Side-chain swaps in an antibody Fv against a Ligilactobacillus DUF2513 protein

The target is a DUF2513 domain-containing protein from Ligilactobacillus, and the sequence used may be just one domain of it. The site spans helices and loops, mixing exposed aromatic side chains with several acidic ones.

Target sequence: MKLNWDCFYNVLQTIEQHSTTTSNLPFSIFGDLQKEYGKDQVEYCLHQAYEADLLIGDDPFDAQGNFISTSDLSLKGHQFLADQDHNKE

Starting Fv: VH: EVQLVESGGGLVQPGGSLRLSCAASGFNFGMSSIHWVRQAPGKGLEWVARINLFVDGTRYADSVKGRFTISADTSKNTAYLQMNSLRAEDTAVYYCARRELFEDDEIYNLDYWGQGTLVTVSS VL: DIQMTQSPSSLSASVGDRVTITCRASQDVRSYRYDTLAWYQQKPGKAPKLLIYWKDTLASGVPSRFSGSGSGTDFTLTISSLQPEDFATYYCQQYRNYLYTFGQGTKVEIK

The two are predicted to dock like this:
């Protein structure tokens, strides 16, 4: 599956908007993105964000490939979003 | 064409330091990870470190944490491995290898490797 | 850490033989929807070459006589008809969570 960059950016932005110091984030926070891009693209974007060190917690997926939860953005994840806002056209 | 060229290997005494370079060309360096993998004489492959050049994210094998530092200069398309407090067990051929980020088939593989550079740590 | 154990450590075979090499992981190597397992070929004095990733996907330019299979913790590399250029050492590798671990290698020698 090829990465959709609009979906990827929106996934990270959604995590930033919903993050708290005390919770793992459920898949339901991506409800609008799931409708727009499909579940598979949203999950792929989450997987890619984890693989690229943009998330601080554990792997969002279990050994069966099912989503468990997502963590907050890493410092690199926040910086990426800040840079994208600056470079967005 | 994709190329990776290591340099900076040599003979060093225990406790010494070396800096290895991995000069890259023919691909989008900033959308890649660069990995160092070493092979002791007559032994298998051991992963050492990687830098995710998308966000300058670094990870290290436990055997080298605190002694080795991976870095990059994107203006020179070059990754570096600074090796400090070297030990005899660090003797190996050191390869750099690339992985493209965010591509379907290339996300989880080391598809291009350099020729390797020999590091010998002996008294 | 996920430990990778290959078997056998070496084998001798003739051109045209079917060769199988096994690799066992100490834990499941699946991440997301992929078995994060790769196979590499290495010839003396040369860098490793990627053969297979995601357990069973051939890397670009790799001959179809190479195939991968398995699931969970048990994986197999198969060479369906050994060619002279296939005499080499083969490594499996897991890459779940970017903690890359290689098997100890399997040397394939000509009889």
């Amino acid at each position: 599956m090829k990465l959709n960059w609009d979906c990827f950016y929106n996934v990270l932005q959604t995590i930033e908007q919903h993050s708290t110091t005390t919770s793992n984030l459920p898949f339901s926070i991506f409800g609008d993105l799931q409708k727009e891009y499909g579940k598979d693209q949203v999950e792929y974007c989450l997987h890619q964000a984890y693989e690229a060190d943009l998330l601080i917690g554990d792997d969002p997926f279990d050994a069966q490939g099912n989503f468990i939860s997502t963590s907050d953005l890493s410092l690199k994840g926040h910086q990426f979003l800040a840079d994208q806002d600056h470079n967005k056209e | 064409e994709v190329q990776l060229v290591e340099s900076g290997g040599g003979l060093v005494q225990p406790g010494g330091s070396l800096r290895l370079s991995c000069a890259a060309s023919g691909f989008n360096f900033g959308m890649s990870s660069i990995h160092w993998v070493r092979q002791a004489p007559g032994k298998g492959l051991e992963w050492v470190a990687r830098i995710n050049l998308f966000v300058d994210g670094t990870r290290y094998a436990d055997s080298v944490k605190g002694r080795f530092t991976i870095s990059a200069d994107t203006s020179k398309n070059t990754a570096y491995l600074q090796m400090n407090s070297l030990r005899a067990e660090d003797t190996a051929v050191y390869y750099c290898a690339r992985r493209e980020l965010f591509e379907d088939d290339e996300i989880y593989n080391l598809d291009y490797w350099g020729q390797g550079t020999l590091v010998t740590v002996s008294s | 850490d996920i430990q990778m154990t290959q078997s056998p450590s070496s084998l001798s075979a003739s051109v045209g033989d079917r060769v199988t090499i096994t690799c066992r992981a100490s834990q499941d190597v699946r991440s997301y929807r992929y078995d994060t397992l790769a196979w590499y070929q290495q010839k003396p004095g040369k860098a490793p070459k990627l053969l297979i990733y995601w357990k069973d996907t051939l890397a670009s330019g790799v001959p179809s006589r190479f195939s991968g299979s398995g699931s969970g913790t048990d994986f197999t590399l198969t060479i369906s008809s050994l060619q002279p250029e296939d005499f080499a050492t083969y490594y499996c590798q897991q890459y779940r969570n970017y903690l890359y671990t290689f098997g100890q290698g399997t040397k394939v020698e000509i009889k």

No binding measurements enter this account: every structure and outcome is computed. Antibody residues carry HC (heavy chain) or LC (light chain), unlabelled residues are the target's, and numbering runs sequentially along each chain.

At the start, HC F102 lies among L3, W5, F8, Q48 and A52, while CDR-H2 reaches D53, L54, K76 and F80. CDR-L1 covers a second area around Y44, H47 and the loop from D59 to Q64. Each variant is built on the current lead, initially the starting Fv, and compared with it.

1. The first variant is HC V55D + LC R96H. The valine rests against L54 and K76, with a backbone hydrogen bond to K76, while the arginine only grazes D59. The pair comes out behind in the prediction and is dropped. No reliable binding mode emerges. A carboxylate may be unwelcome beside L54 even with a lysine nearby, but the two swaps cannot be separated here.

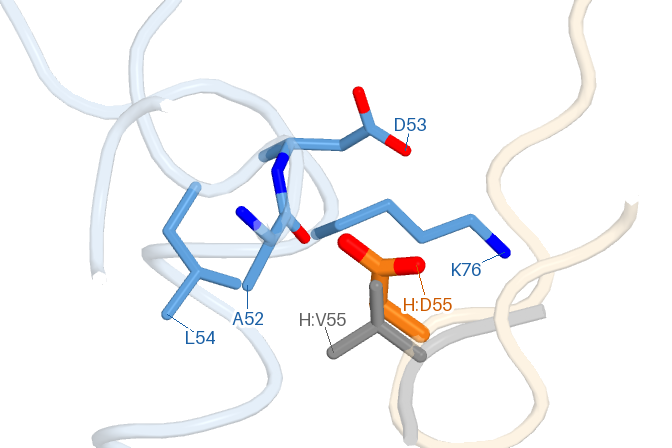
HC V55D laid onto the earlier design's pose near L54 and K76, with the old side chain gray, the new one orange and target residues blue. Throughout, dashed lines are the polar contacts of just the one model drawn; the text goes by what most predictions agree on, which may be fewer bonds.

2. In LC R30Y + LC Y98H, the arginine being replaced lies against A63 and Q64, and the tyrosine has no lasting hold on the target. This variant outperforms the start by a wide margin in silico and becomes the current lead. LC Y30 extends the loop contact to G65, and LC H98 meets Y50 and hydrogen-bonds to its backbone, although LC Y32 loses its bond to the Y44 backbone. Broader coverage probably helps, with either swap or both responsible.

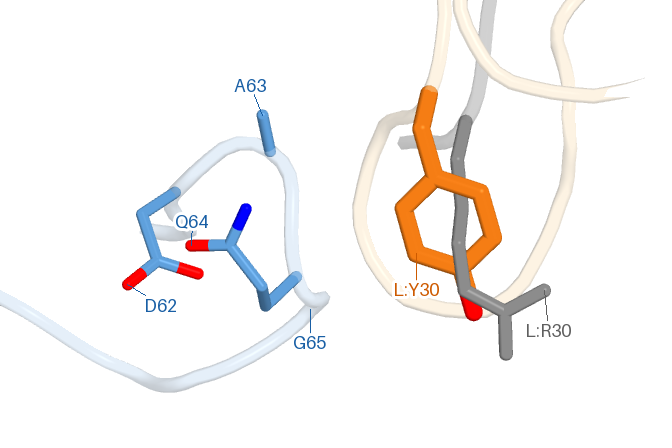
LC R30Y beside target A63, Q64 and G65.

3. HC V55L + LC Y32L puts leucine in place of both the valine at L54 and K76 and the tyrosine nestled among E43, Y44, H47 and F61. It is far inferior by the score, and its placement on the target is uncertain. Greasiness alone seems insufficient: leucine lacks the tyrosine's flat face and is longer than valine, and either could matter.

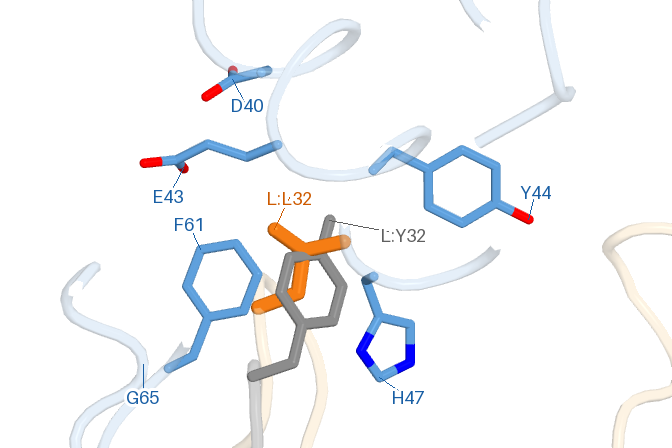
LC Y32L with target E43, Y44, H47 and F61.

4. HC V55R + LC Y30H changes the same valine along with the ring covering A63, Q64 and G65. The combination is predicted to impair binding severely, and no dependable complex is obtained. A long cation beside K76 is a plausible liability, though the histidine may contribute.

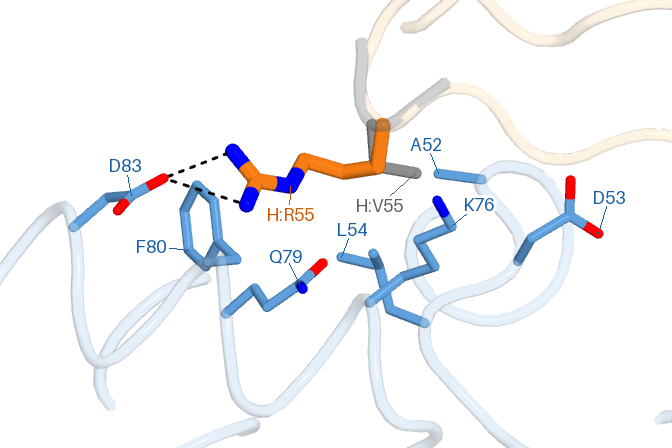
HC V55R near target L54, K76 and F80.

5. HC F102P + LC Y30D replaces the phenylalanine seated among L3, W5, F8, Q48 and A52, and the tyrosine on the A63 loop. The variant falls far behind in the prediction, with no trustworthy pose to inspect. Proline would be expected to leave the hydrophobic hollow underfilled and constrain CDR-H3, while aspartate brings negative charge toward an already acidic loop.

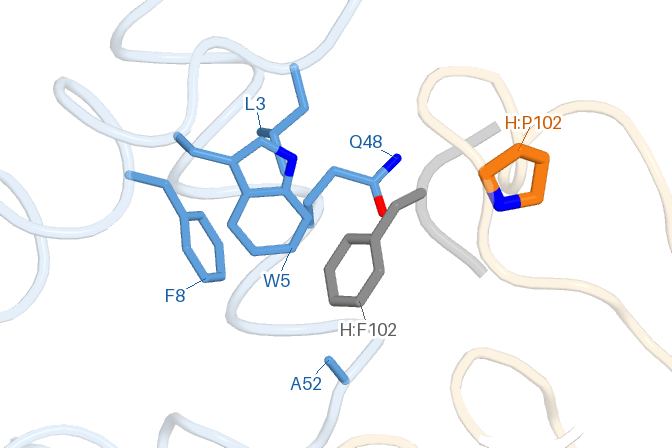
HC F102P laid onto the earlier design's pose, with target L3, W5, F8, Q48 and A52.

6. HC R99A removes an arginine that forms a salt bridge with E51 in the current lead. It underperforms in silico. The alanine makes no persistent contact, and new hydrogen bonds from HC E106 to H47 and from LC H98 to the E51 backbone apparently fail to compensate. As a lone swap, it suggests that a positive partner for E51 is worth having.

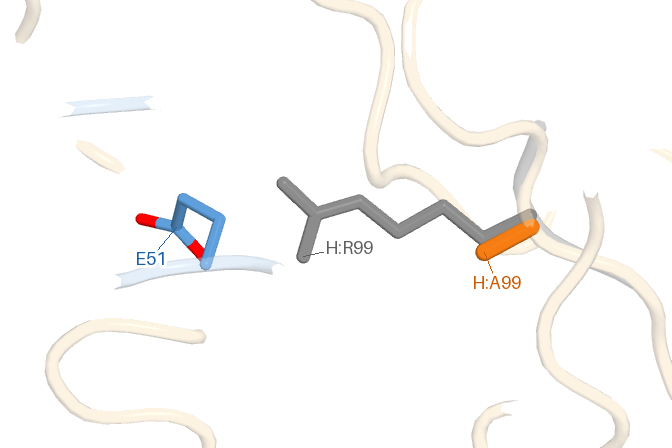
HC R99A opposite target E51.

7. HC R50L + LC S31V alters a salt bridge to D53 and a hydrogen bond to D59. By the score the result is much inferior, and the Fv cannot be positioned with confidence. Each swap offers hydrocarbon to a carboxylate that had a polar partner, a likely cost whose division between them is unknown.

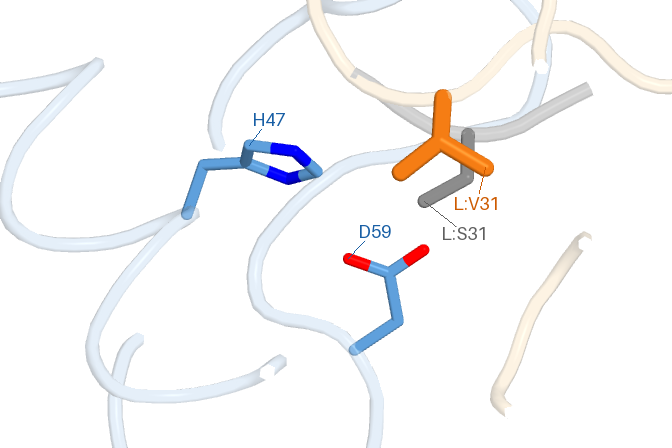
LC S31V with target H47 and D59.

8. HC V55I + LC H98D enlarges the valine at L54 and K76 and replaces the histidine that touches Y50 and bonds to its backbone. Binding is predicted to suffer greatly, and no convincing arrangement is found. Aspartate could be repelled by nearby E51, so this does not establish that the conservative isoleucine is harmful by itself.

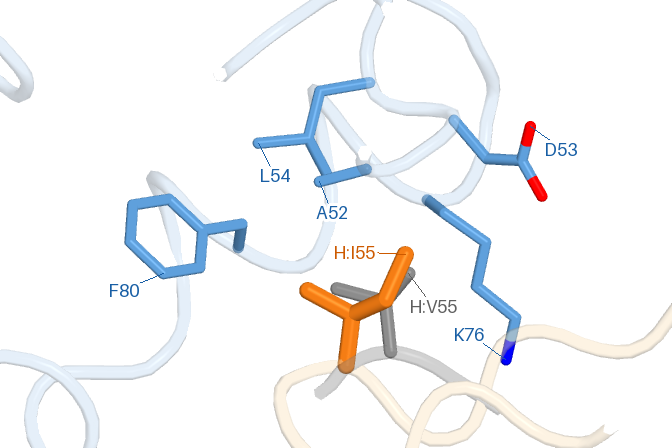
HC V55I among target A52, L54, K76 and F80.

9. HC V55P changes only the residue that leans on L54 and hydrogen-bonds to K76 through its backbone. It underperforms badly in silico, leaving the binding mode unresolved. Proline removes the backbone NH and restricts the main chain, which may distort the turn that presents this residue and its neighbour HC F54.

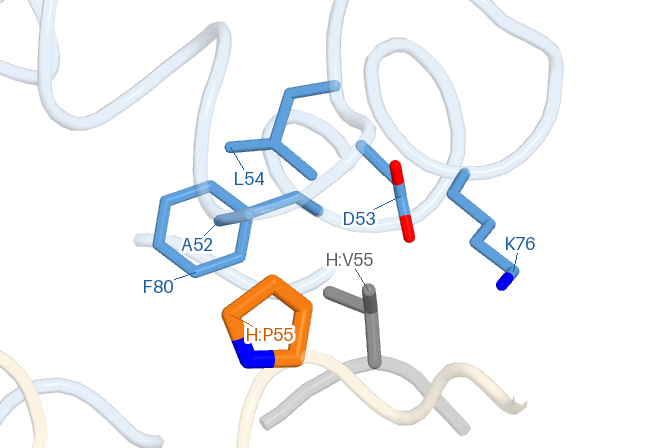
HC V55P near target L54, K76 and F80.

10. HC R59P takes out an arginine that shares D53 with HC R50. This single swap comes out far behind in the prediction and yields no credible docking. Loss of the salt bridge and disturbance of the backbone are both reasonable explanations, and proline cannot distinguish them.

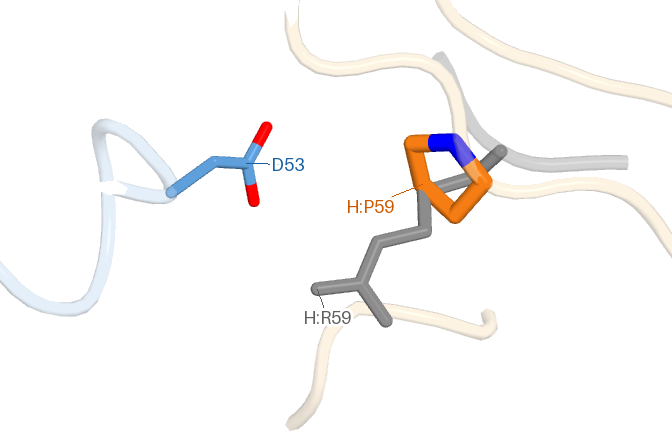
HC R59P opposite target D53.

11. HC V55D is now tested alone, again replacing the valine against L54 and K76. It is predicted to impair binding sharply relative to the current lead, and the pose is again unreliable. The aspartate is therefore enough to cause a loss in this background. Presumably the cost of burying its charge outweighs any attraction to K76.

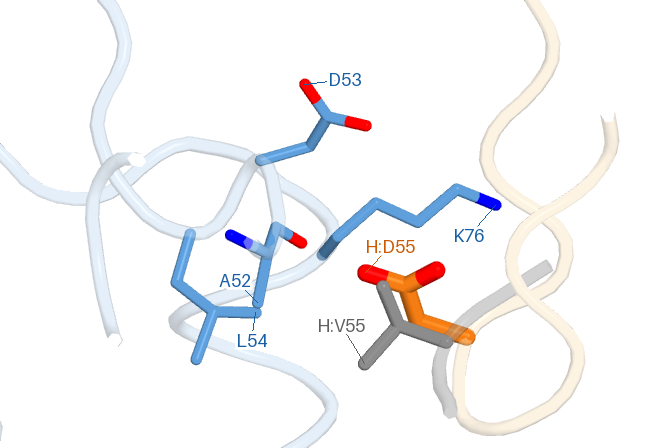
HC V55D with target A52, D53, L54 and K76.

12. LC Y95K replaces a CDR-L3 tyrosine that does not consistently reach the target. The variant is superior by the score and takes over as the current lead. LC K95 forms a salt bridge with E51 and LC H98 now also touches that glutamate, while a bridge from LC R96 to D59 is lost. Together with variant 6, this suggests that E51 rewards positive charge from either chain.

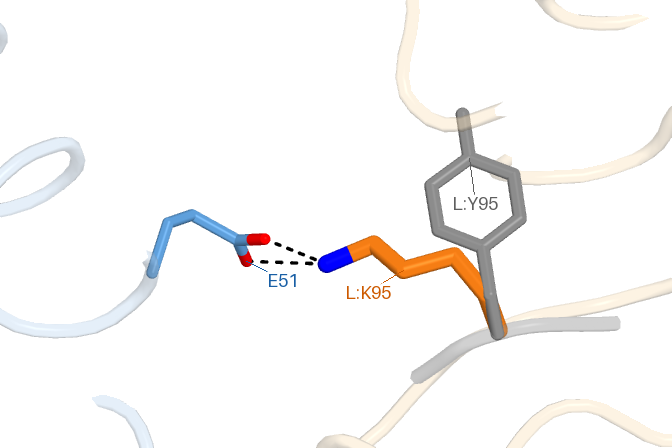
LC Y95K opposite target E51.

13. HC V55N + LC Y32N puts amides where the valine meets L54 and K76 and the tyrosine meets E43, Y44, H47 and F61. It comes out well behind, a large loss in the prediction. HC N55 keeps the K76 contacts and bonds to the A52 backbone but leaves L54, and LC N32 merely brushes H47, F61 and G65. HC F54 also loses W5, and CDR-L1 rearranges its contacts. The new polar bonds appear to be poor payment for the lost nonpolar surface.

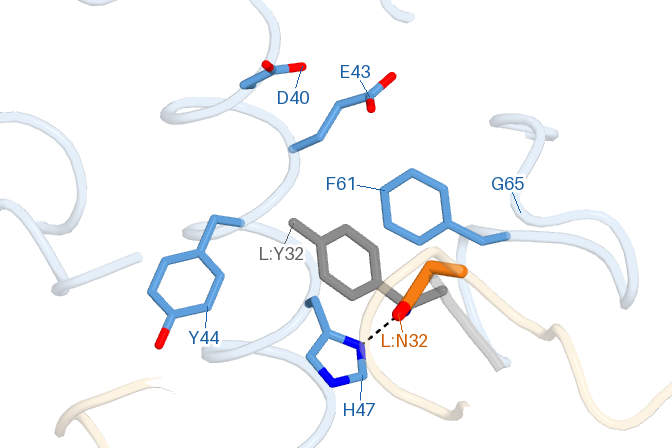
LC Y32N with target Y44, H47, F61 and G65.

14. LC Y30L exchanges the ring over A63, Q64 and G65 for an aliphatic side chain. It runs about level in silico, so the tyrosine stays. Leucine keeps A63 and Q64 but not G65. The LC R96 bridge to D59 returns, while hydrogen bonds from LC S31 to D59 and LC H98 to Y50 disappear. An aromatic ring does not seem necessary here.

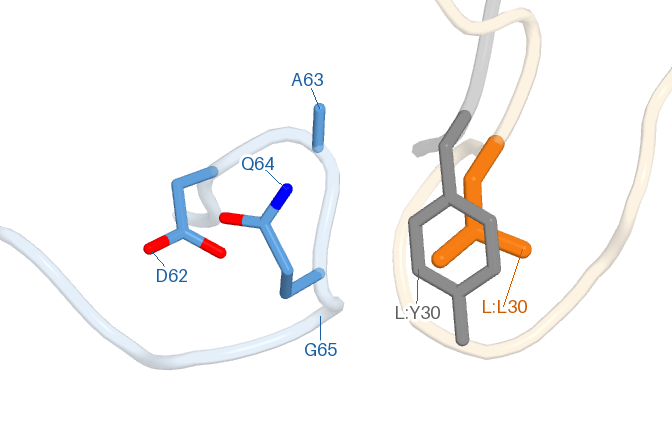
LC Y30L beside target A63, Q64 and G65.

15. HC E106T + LC Y32F shortens a residue hydrogen-bonded to Q48 and removes the hydroxyl from the ring among E43, Y44, H47 and F61. The pair is predicted to improve binding, and both swaps enter the current lead. HC T106 keeps the Q48 bond and adds contact with H47, while LC F32 retains the tyrosine's neighbours. HC D105 gains backbone-mediated bonds to M1 and Y44, though the LC S31 bond to D59 and the LC H98 bond to Y50 go. Shedding negative charge near an acidic surface may help CDR-H3 settle, but neither swap is tested alone.

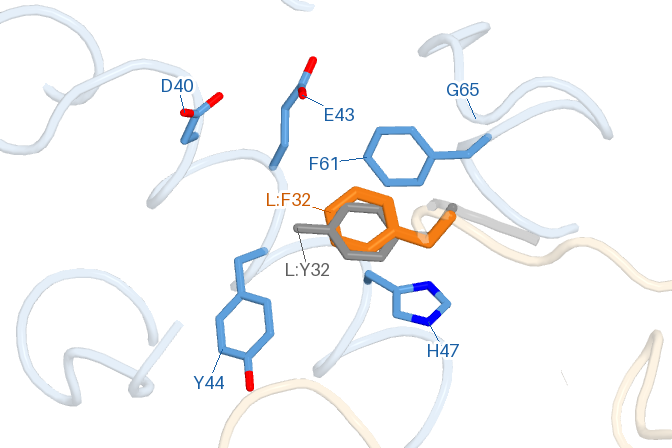
LC Y32F among target E43, Y44, H47 and F61.

16. HC N52V + LC A59E replaces an asparagine that touches A52 and hydrogen-bonds to its backbone and to D53, plus an alanine with no regular target contact. The variant underperforms heavily in silico. Valine still touches A52 but makes neither bond, the glutamate finds no partner, and HC D105 loses backbone bonds to M1 and Y44. The missing amide is the more direct explanation, although the added charge could also count.

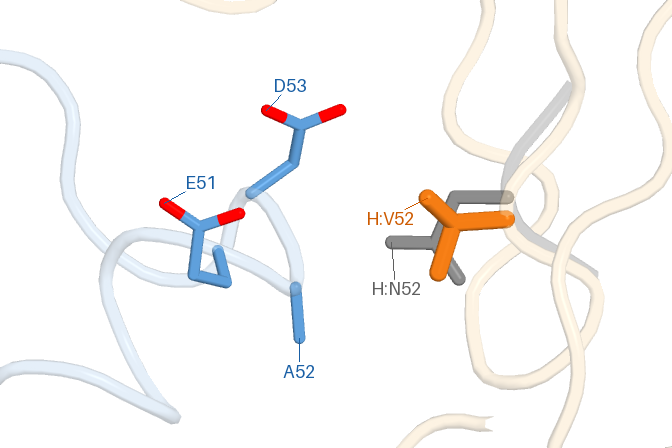
HC N52V beside target E51, A52 and D53.

17. HC Y108A + LC Y30N changes a tyrosine that lies against H47 and E51 and bonds to H47, and another that now covers A63 and Q64. The result is inferior by the score. Alanine loses hold of the target, asparagine trades Q64 for a bond to the G65 backbone, and HC D105 lets go of M1 and Y44. HC Y108 may help brace CDR-H3, though the LC swap clouds that reading.

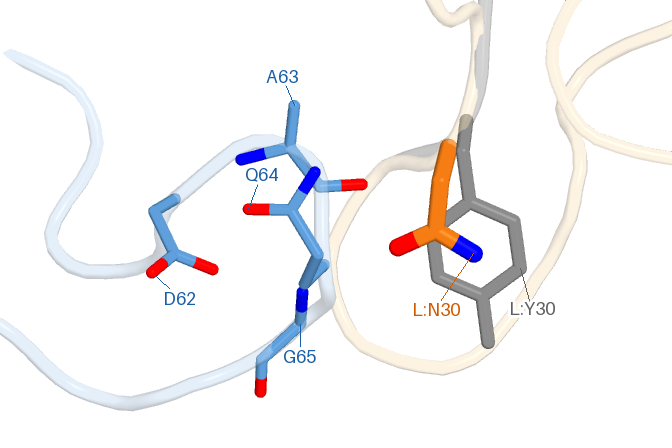
LC Y30N beside target A63, Q64 and G65.

18. LC F32M puts a flexible chain in place of the ring among E43, Y44, H47 and F61. It comes out behind in the prediction. Methionine reaches the same residues and LC R96 regains its bridge to D59, so the contacts alone do not explain the loss. A rigid, flat ring may simply fit these aromatic neighbours better.

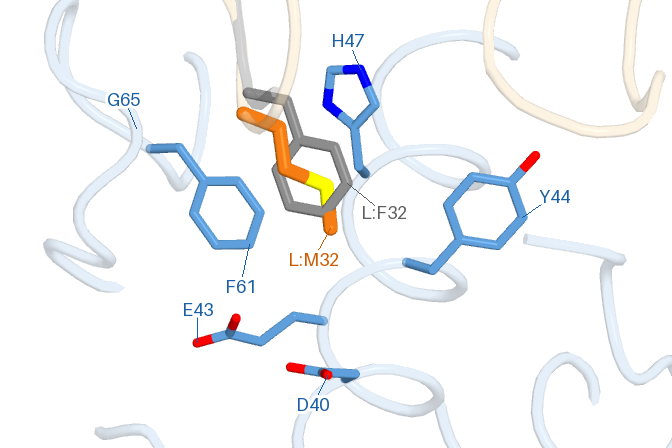
LC F32M among target E43, Y44, H47 and F61.

The best design overall is variant 15, which carries HC E106T and LC R30Y + Y32F + Y95K + Y98H. It is far superior to the start by the score, and its interface is modelled with confidence.

Final Fv: VH: EVQLVESGGGLVQPGGSLRLSCAASGFNFGMSSIHWVRQAPGKGLEWVARINLFVDGTRYADSVKGRFTISADTSKNTAYLQMNSLRAEDTAVYYCARRELFEDDTIYNLDYWGQGTLVTVSS VL: DIQMTQSPSSLSASVGDRVTITCRASQDVYSFRYDTLAWYQQKPGKAPKLLIYWKDTLASGVPSRFSGSGSGTDFTLTISSLQPEDFATYYCQQKRNHLYTFGQGTKVEIK

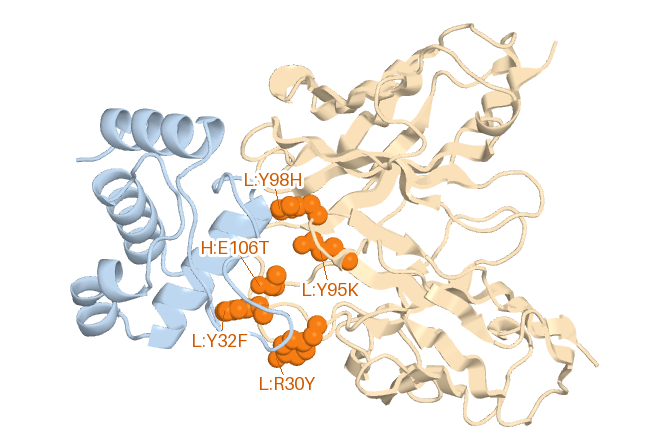
The whole final complex, with the target pale blue, the binder pale orange and side chains that differ from the start shown as orange spheres.

For this target, the predictions favor well-fitted nonpolar contacts flanked by partners for its carboxylates. Aromatic rings suit LC 32, against Y44, H47 and F61, and HC 102, among L3, W5 and F8, although the latter is changed only to proline and only in a pair. HC 55 does best as valine against L54 and K76: aspartate and proline each lose alone, and every other replacement loses in combination.

Positive charge is favored at HC 99 and LC 95 for E51, the best-isolated lesson. Less directly, the predictions support arginines at HC 50 and HC 59 and asparagine at HC 52 for D53, with HC T106 and HC Y108 at H47 and LC H98 at Y50. LC 30 accepts tyrosine or leucine about equally. The changes they disfavor are prolines at the contact positions tried, new acidic side chains, loss of the polar partners of E51 and D53, and small or flexible substitutes for the ring at LC 32.